Biochemist: The target is a nonstructural protein from unclassified Microviridae.
Target sequence: MIIVSIKDLVADSFFEPKISANEAAAKRDFKLITTQPSDSLLYQRAEDFQMWKLGTWDNRTGTITMEPKLLEQGVKNDLRKQN
Starting nanobody, numbered sequentially: QVQLQESGGGLVQAGGSLRLSCTTSGLTSSIAALSWFRQAPGEEREFVGAIRWIGGKTDYADSVKGRFTISRDNAKNTFYLQMNSLKTEDTAVYYCAAELRSSWGSGLFEFYWGQGTQVTVSS

Predicted complex (target, then binder):
């Protein structure tokens, strides 16, 4: 299992981490959060956010291993009305 | 419990300025950002801008960038929307909101909303 978090590039800080089954699951969740219309900054300013792998979690030993890796960059949602 | 209340709305001529205030109470360390939204009649609610709780940096919708400024006074539990070079298309009800950090493992994001204040820009 992996440890993942969303980084806010504007605040220069990470959200609270969570456990994900794998990188593909984390990328899918991030894509949904940043592309599904909502009032959240994660949608409104999706370009300010990144999904990161922070490391691995071994549930047999309780071991955490640091392995920082950028998984996905948020992309601006241009289809919301401005005019 | 978290409460937000807007004030400072009114009628202003195009090219004019207006400052909105949002007085907050009950804010906790779980706040991600304080935001302004607006909604004109017959339109969907539109993001205007936000101030991040951590670091205090601001971000704006393209339609208002360079004209609007968000600031915060922690001593007064108030944040502001300074609106300059106002245009008739800025006419709307303006809302302040607080976005909480969520356990995004649960997939929920929580908001608290003000009641809204009317801004009318006449030509």
């Amino acid at each position: 299992m992996i440890i993942v978090s969303i980084k806010d590039l504007v605040a220069d800080s990470f959200f609270e981490p969570k456990i994900s089954a794998n990188e593909a699951a984390a990328k899918r969740d991030f894509k949904l959060i940043t592309t599904q219309p909502s009032d959240s900054l994660l949608y409104q300013r999706a370009e300010d956010f990144q999904m990161w792998k922070l490391g691995t979690w071994d549930n047999r030993t309780g071991t955490i291993t640091m392995e920082p890796k950028l998984l996905e960059q948020g992309v601006k949602n241009d289809l919301r009305k401005q005019n | 419990q978290v409460q937000l209340q807007e004030s400072g709305g009114g009628l202003v001529q195009a090219g004019g300025s207006l400052r909105l205030s949002c007085t907050t109470s009950g804010l906790t360390s779980s706040i991600a950002a304080l935001s302004w939204f607006r909604q004109a009649p017959g339109e969907e609610r539109e993001f205007v801008g936000a101030i991040r709780w951590i670091g205090g940096k601001t971000d704006y919708a393209d339609s208002v960038k360079g004209r609007f400024t968000i600031s915060r006074d922690n001593a007064k539990n108030t944040f502001y929307l300074q609106m300059n070079s106002l245009k008739t298309e800025d006419t709307a009800v303006y809302y302040c909101a607080a976005e909480l950090r969520s356990s995004w493992g649960s997939g929920l994001f929580e908001f608290y909303w003000g009641q809204g204040t009317q801004v009318t820009v006449s030509s």

Structural biologist: Every structure and outcome here is computed rather than measured.

Biochemist: Do R52->L, D59->Y and F111->Y make the nanobody stickier?

Structural biologist: No, far less sticky, by prediction. In CDR2, R52 pairs with target D8 and D48, and D59 with target R45; F111 in CDR3 lies against target D39 and S40. Removing both charges may be costly, but the variant has no reliable placement to inspect.

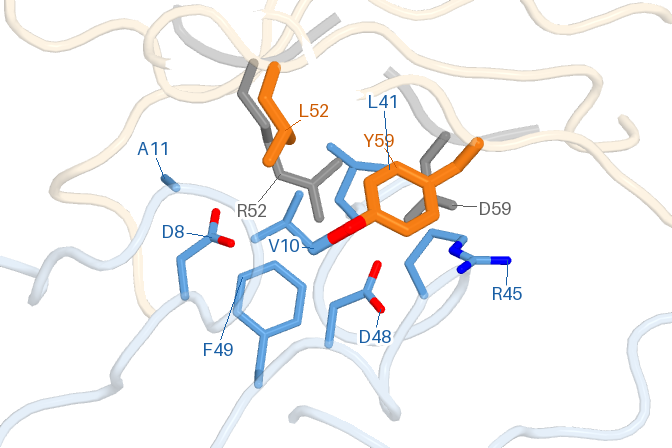
R52->L and D59->Y near target D8, R45 and D48, with old side chains gray, new ones orange and target residues blue. Each close-up shows one of several predicted models, with close polar atoms joined by dashes; the text follows the consensus of the predictions, so the two can differ.

Biochemist: After R52->Y and R101->L, does binding go down?

Structural biologist: Yes, predicted binding drops sharply, with no trustworthy complex. R101 in CDR3 only grazes target F14 and F15, so I suspect position 52, where tyrosine cannot replace arginine's salt bridges.

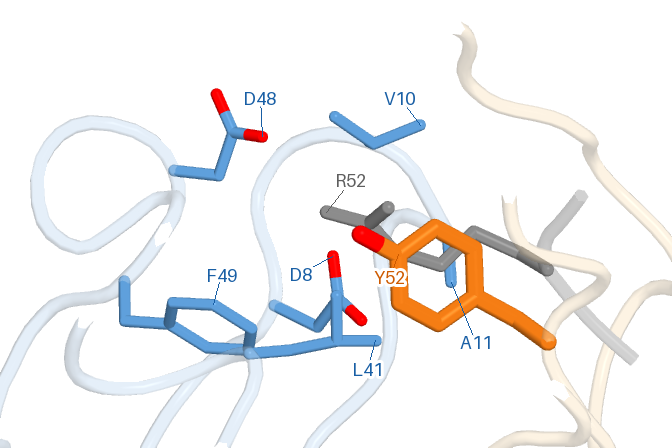
R52->Y near target D8, L41 and D48.

Biochemist: Tell me whether R52->S with F111->M affects binding.

Structural biologist: It seems to: modelled binding weakens greatly, and the placement is uncertain. Serine lacks the charge and reach of R52, which also rests against target V10, A11 and L41. Methionine's share is unknown.

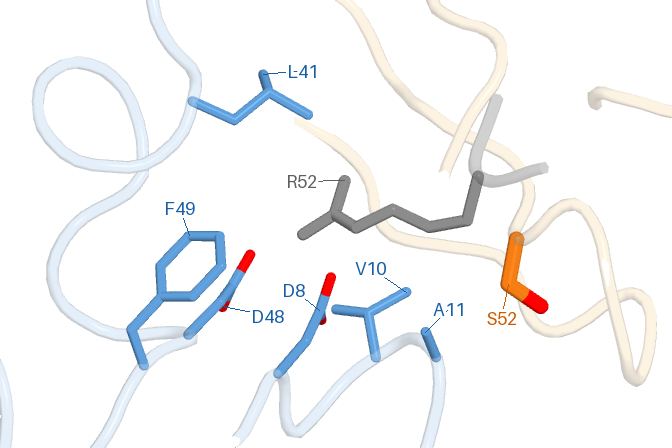
R52->S near target D8, V10 and D48.

Biochemist: Briefly: R52->I plus W104->Y, and binding?

Structural biologist: They severely impair it in the prediction, leaving no dependable pose. Isoleucine cannot pair with the target's aspartates, and tyrosine may cover less of the patch that W104 in CDR3 occupies, including target V4, I6, F15 and M51.

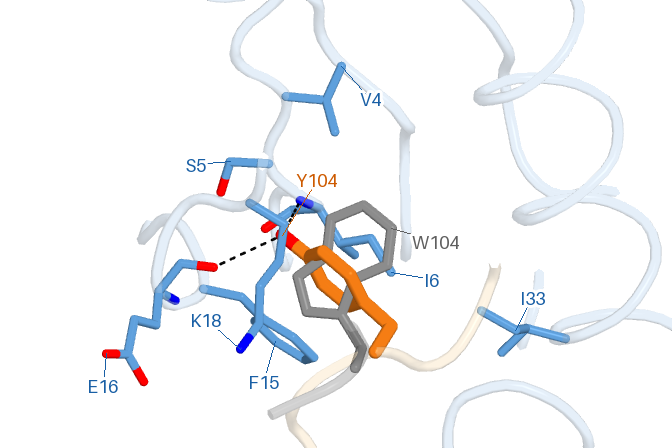
W104->Y near target V4, I6 and F15.

Biochemist: Do R52->N, R101->Y and F109->W make it stickier?

Structural biologist: No, the expected binding is much weaker, again without a credible pose. Asparagine is polar but neutral, so polarity alone may not suffice at 52. Enlarging F109 in CDR3, against target I33 and L42, could also contribute. The starting nanobody remains the parent.

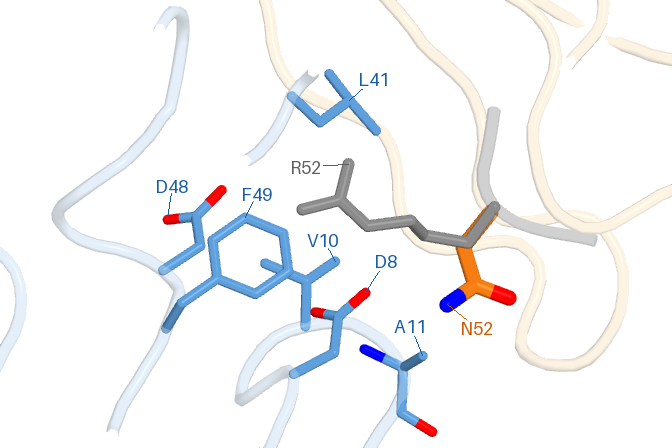
R52->N near target D8 and D48, overlaid on the parent's pose.

Biochemist: With S102->Y and G105->L in CDR3, does binding fall?

Structural biologist: No, it is predicted to rise. S102 has no stable contact, whereas tyrosine reaches target F15, I33 and L42, plausibly burying hydrophobic surface. G105 skims target K18, and leucine finds no consistent partner. Binder W104 trades target S5 for I33. This design becomes the parent.

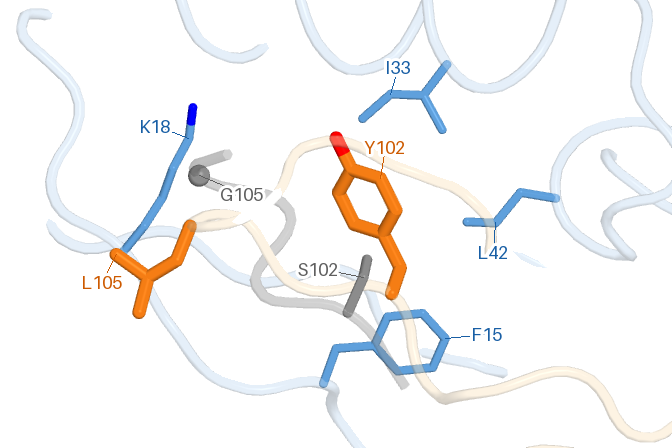
S102->Y and G105->L near target F15, K18, I33 and L42.

Biochemist: Tell me whether G55->N with Y102->S changes binding.

Structural biologist: It seems to: computed binding improves. Unlike glycine, N55 in CDR2 hydrogen-bonds to the backbone of target V10 and A11, perhaps steadying the loop, as binder I54 gains target A11 and S13. The restored S102 touches target E16, so tyrosine's hydrophobic contacts appear dispensable here. Both substitutions carry forward, alongside L105.

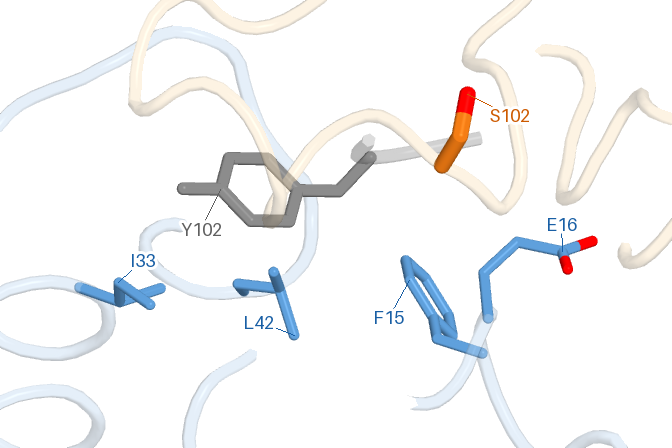
Y102->S near target F15, E16, I33 and L42.

Biochemist: Briefly: A33->G, E99->L and L105->V?

Structural biologist: They badly impair predicted binding, and no pose is convincing. E99 in CDR3 hydrogen-bonds to target S40 and the backbone of L41, which leucine's side chain cannot do. The others shorten A33 in CDR1, near target L41, and L105, now against target E16 and K18.

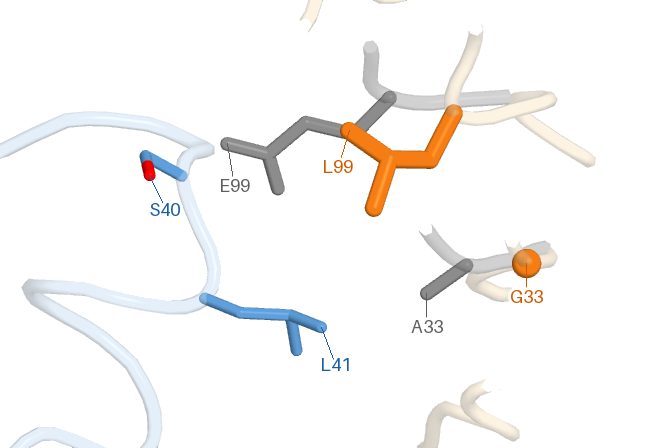
E99->L and A33->G near target S40 and L41, overlaid on the parent's pose.

Biochemist: Do D59->E and W104->Y make it stickier?

Structural biologist: No, less sticky in the model. E59 keeps the salt bridge to target R45 and still sits near the like-charged D48. Y104 touches only target F15 and L42, giving up tryptophan's broad coverage and its hydrogen bond to target E16's backbone. The smaller ring is the likelier cause.

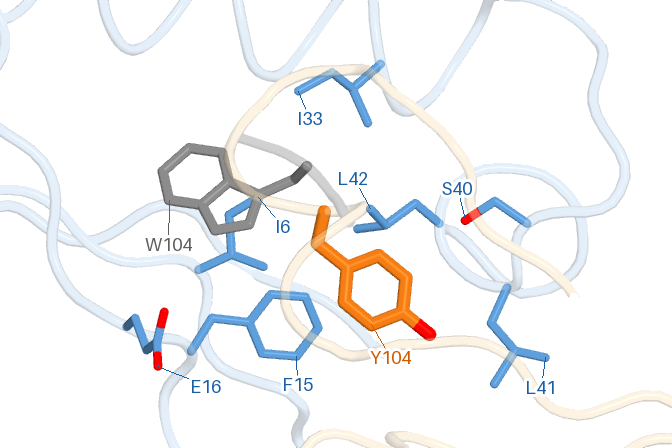
W104->Y near target I6, F15, E16 and L42.

Biochemist: After N55->F and W104->E, does binding decline?

Structural biologist: Yes, steeply, according to the prediction. F55 still touches target A11 but loses the backbone hydrogen bonds. E104 merely brushes target I33; a carboxylate probably suits this largely hydrophobic patch poorly.

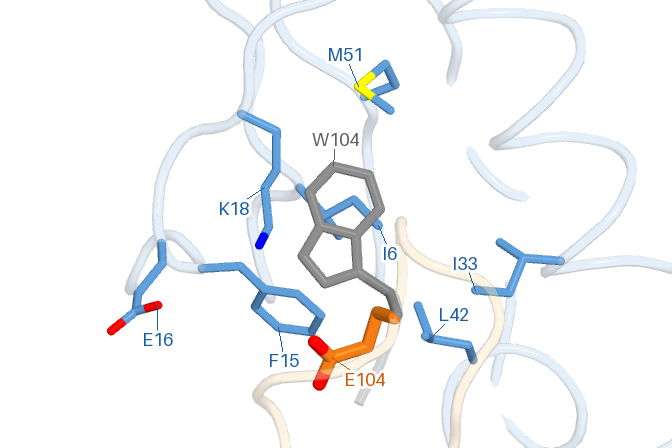
W104->E near target I6, F15, I33 and M51.

Biochemist: Tell me whether N55->G, S103->L and F111->Q affect binding.

Structural biologist: They seem to: modelled binding weakens considerably. G55 loses asparagine's hold on target V10 and A11. S103 in CDR3 grazes target F15 and S40, while leucine settles on nothing. Q111 gains a hydrogen bond to target D39's backbone but leaves S40, and that gain evidently cannot offset the losses.

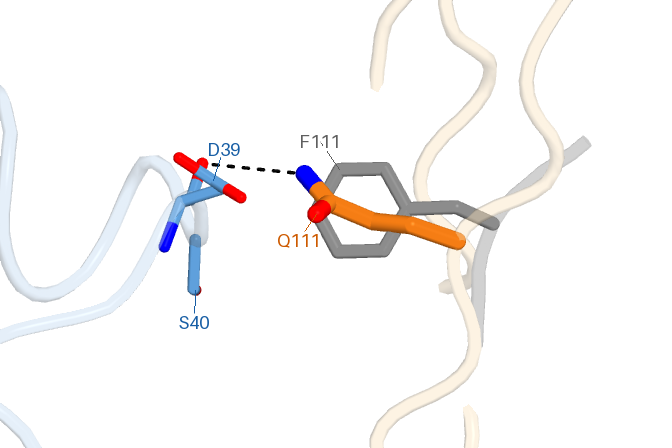
F111->Q near target D39 and S40.

Biochemist: Briefly: R52->S, S102->L and L105->F?

Structural biologist: They strongly impair computed binding. S52 retains only target A11, losing the salt bridges to D8 and D48, which supports the suspicion about arginine. However, L102 and F105 both lose target E16, so the blame may be shared.

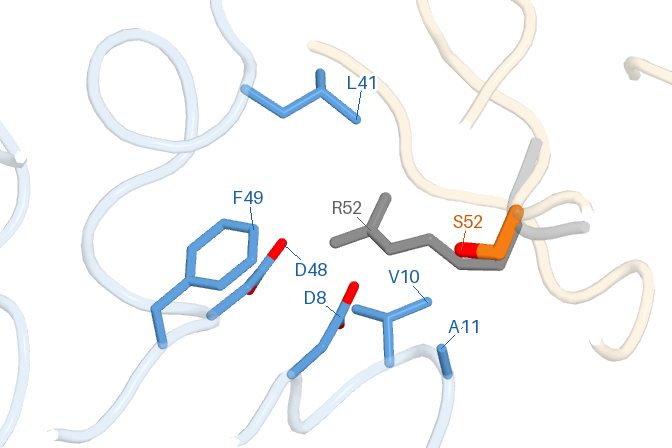
R52->S near target D8, A11 and D48.

Biochemist: Do A33->L and E99->L make it stickier?

Structural biologist: No, far less sticky by prediction, with no reliable complex. Shrinking and enlarging A33 give similar outcomes alongside E99->L, which points toward glutamate's lost hydrogen bonds to target S40 and L41, without isolating them.

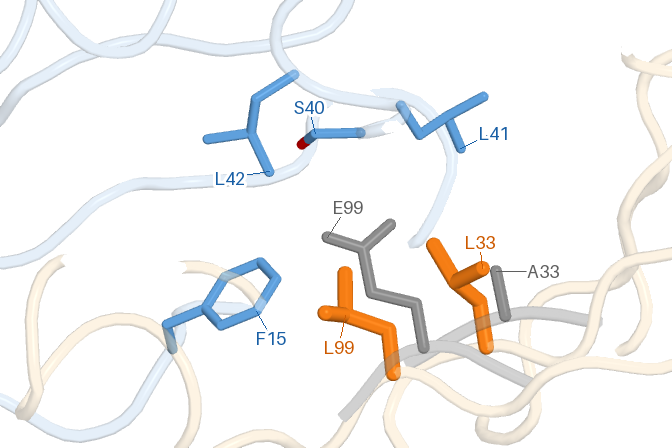
E99->L and A33->L near target S40 and L41.

Biochemist: With L100->P and R101->K in CDR3, does binding go down?

Structural biologist: No, predicted binding goes up. Proline, like leucine, only skims target F15, but may stiffen the loop. K101 loses the salt bridge that R101 makes with target E16 in this parent, yet keeps their backbone hydrogen bond and settles against target F15. Binder W104 gains target L42. This is the new parent.

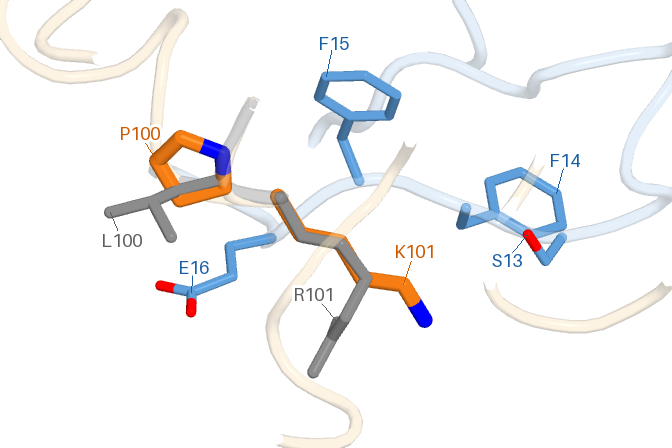
R101->K and L100->P near target F15 and E16.

Biochemist: Tell me whether P100->I with K101->N alters binding.

Structural biologist: It seems to: expected binding weakens. I100 has no lasting contact, and N101 keeps target F15 but loses the backbone bond to E16. Binder S102 and W104 also lose packing against that residue. Although S102 gains a hydrogen bond to target K18, the loop may sit less well.

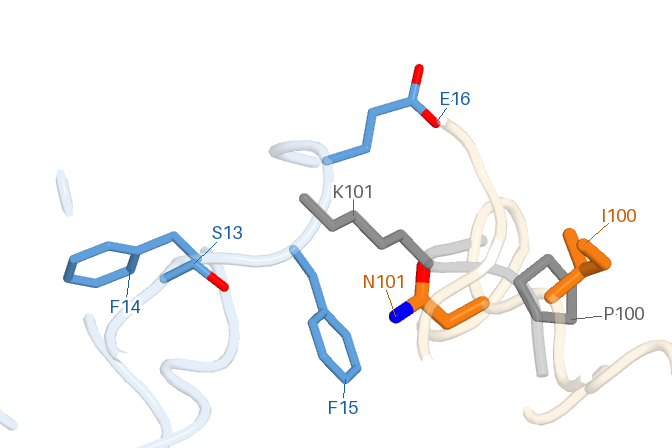
K101->N and P100->I near target F15 and E16.

Biochemist: Briefly: R52->F and E99->M?

Structural biologist: They heavily impair modelled binding, and the pose is unresolved. Hydrophobic side chains presumably cannot replace arginine's pairing with target D8 and D48, or glutamate's hydrogen bonds around target S40.

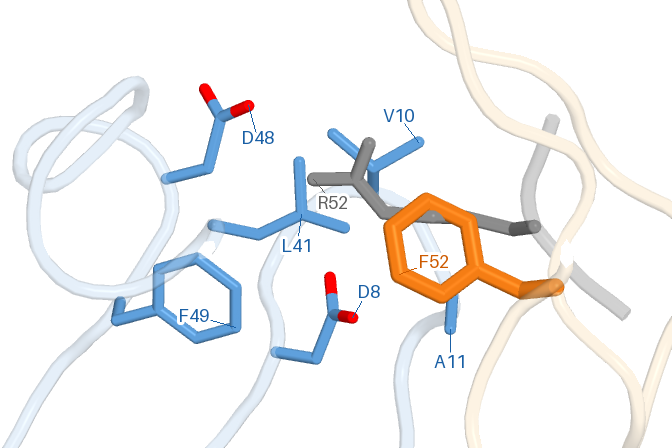
R52->F near target D8, L41 and D48.

Biochemist: Do K57->I, F109->L and F111->L make it stickier?

Structural biologist: Yes, stickier in the prediction. In CDR2, I57 touches target V10 as lysine does, perhaps as a better hydrophobic match. L109 keeps target I33 and S40 but drops S38; L111 keeps target D39 but drops S40. Binder N55 also loses target A11, so the contacts don't readily explain the gain. All three carry forward.

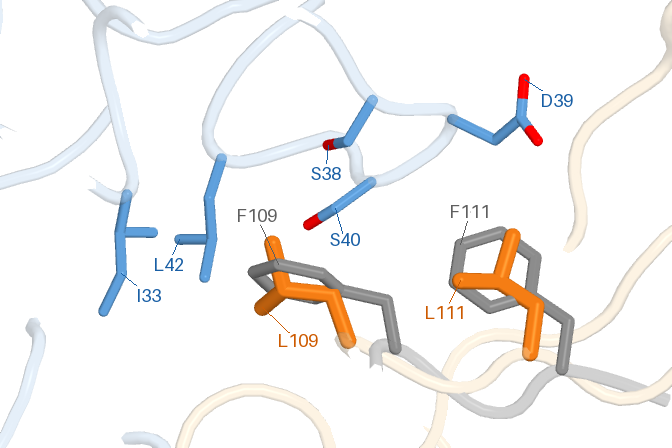
F109->L and F111->L near target I33, D39 and S40.

Biochemist: After N55->F and S103->Y, does binding drop?

Structural biologist: Yes, computed binding drops a long way. F55 exchanges the hydrogen bond to target V10's backbone for packing on A11. Y103 presses against target S40 and L42, where serine makes only glancing contacts nearby, but binder L109 loses target I33. The lost hydrogen bond or crowding could be responsible.

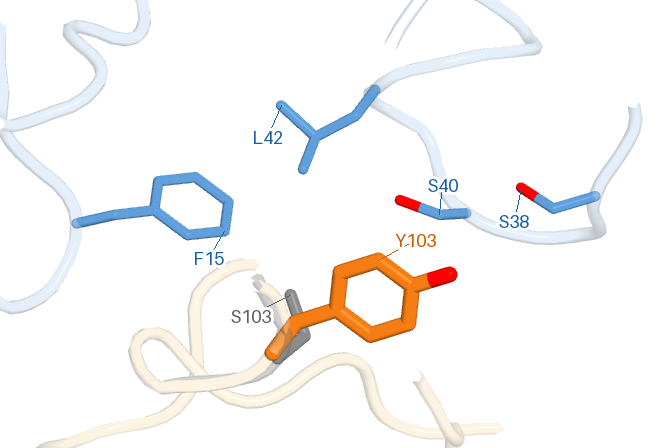
S103->Y near target S40 and L42.

Biochemist: Which design comes out best overall?

Structural biologist: The one carrying G55->N, K57->I, L100->P, R101->K, G105->L, F109->L and F111->L. Its predicted binding is far better than the starting nanobody's, with a confidently modelled interface.
Its sequence: QVQLQESGGGLVQAGGSLRLSCTTSGLTSSIAALSWFRQAPGEEREFVGAIRWINGITDYADSVKGRFTISRDNAKNTFYLQMNSLKTEDTAVYYCAAEPKSSWLSGLLELYWGQGTQVTVSS

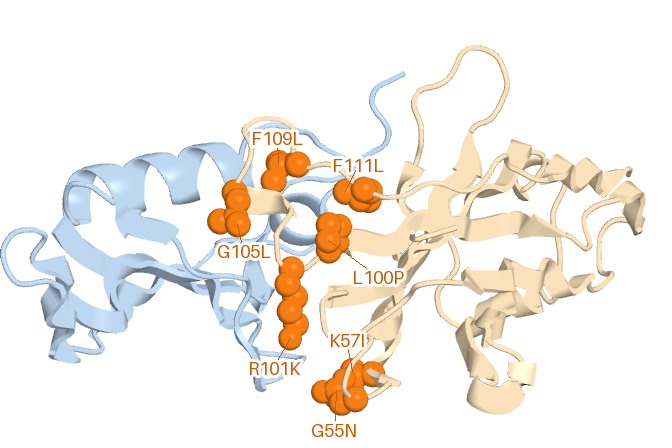
The final complex, with the target pale blue, the binder pale orange and side chains differing from the start as orange spheres.

Biochemist: What does this target want from a binder?

Structural biologist: The predictions favor arginine at 52 for target D8 and D48, glutamate at 99 for target S40 and L41, and tryptophan at 104 across the patch around target I6, F15 and M51. They also favor asparagine at 55 for target V10's backbone, and proline and lysine at 100 and 101, beside target F15 and E16.

Around these, the best design has aliphatic side chains at 57, 105, 109 and 111, serines at 102 and 103, and an acid at 59 facing target R45. Its unchanged framework contributes too: binder F37, R45 and W113 meet target D39, and binder F47 lies against target L41, Q44 and R45.

The predictions discourage neutralizing 52, making 55 or 99 hydrophobic, shrinking or charging 104, and enlarging 103. Because substitutions always come in combination, each single-position preference remains an inference.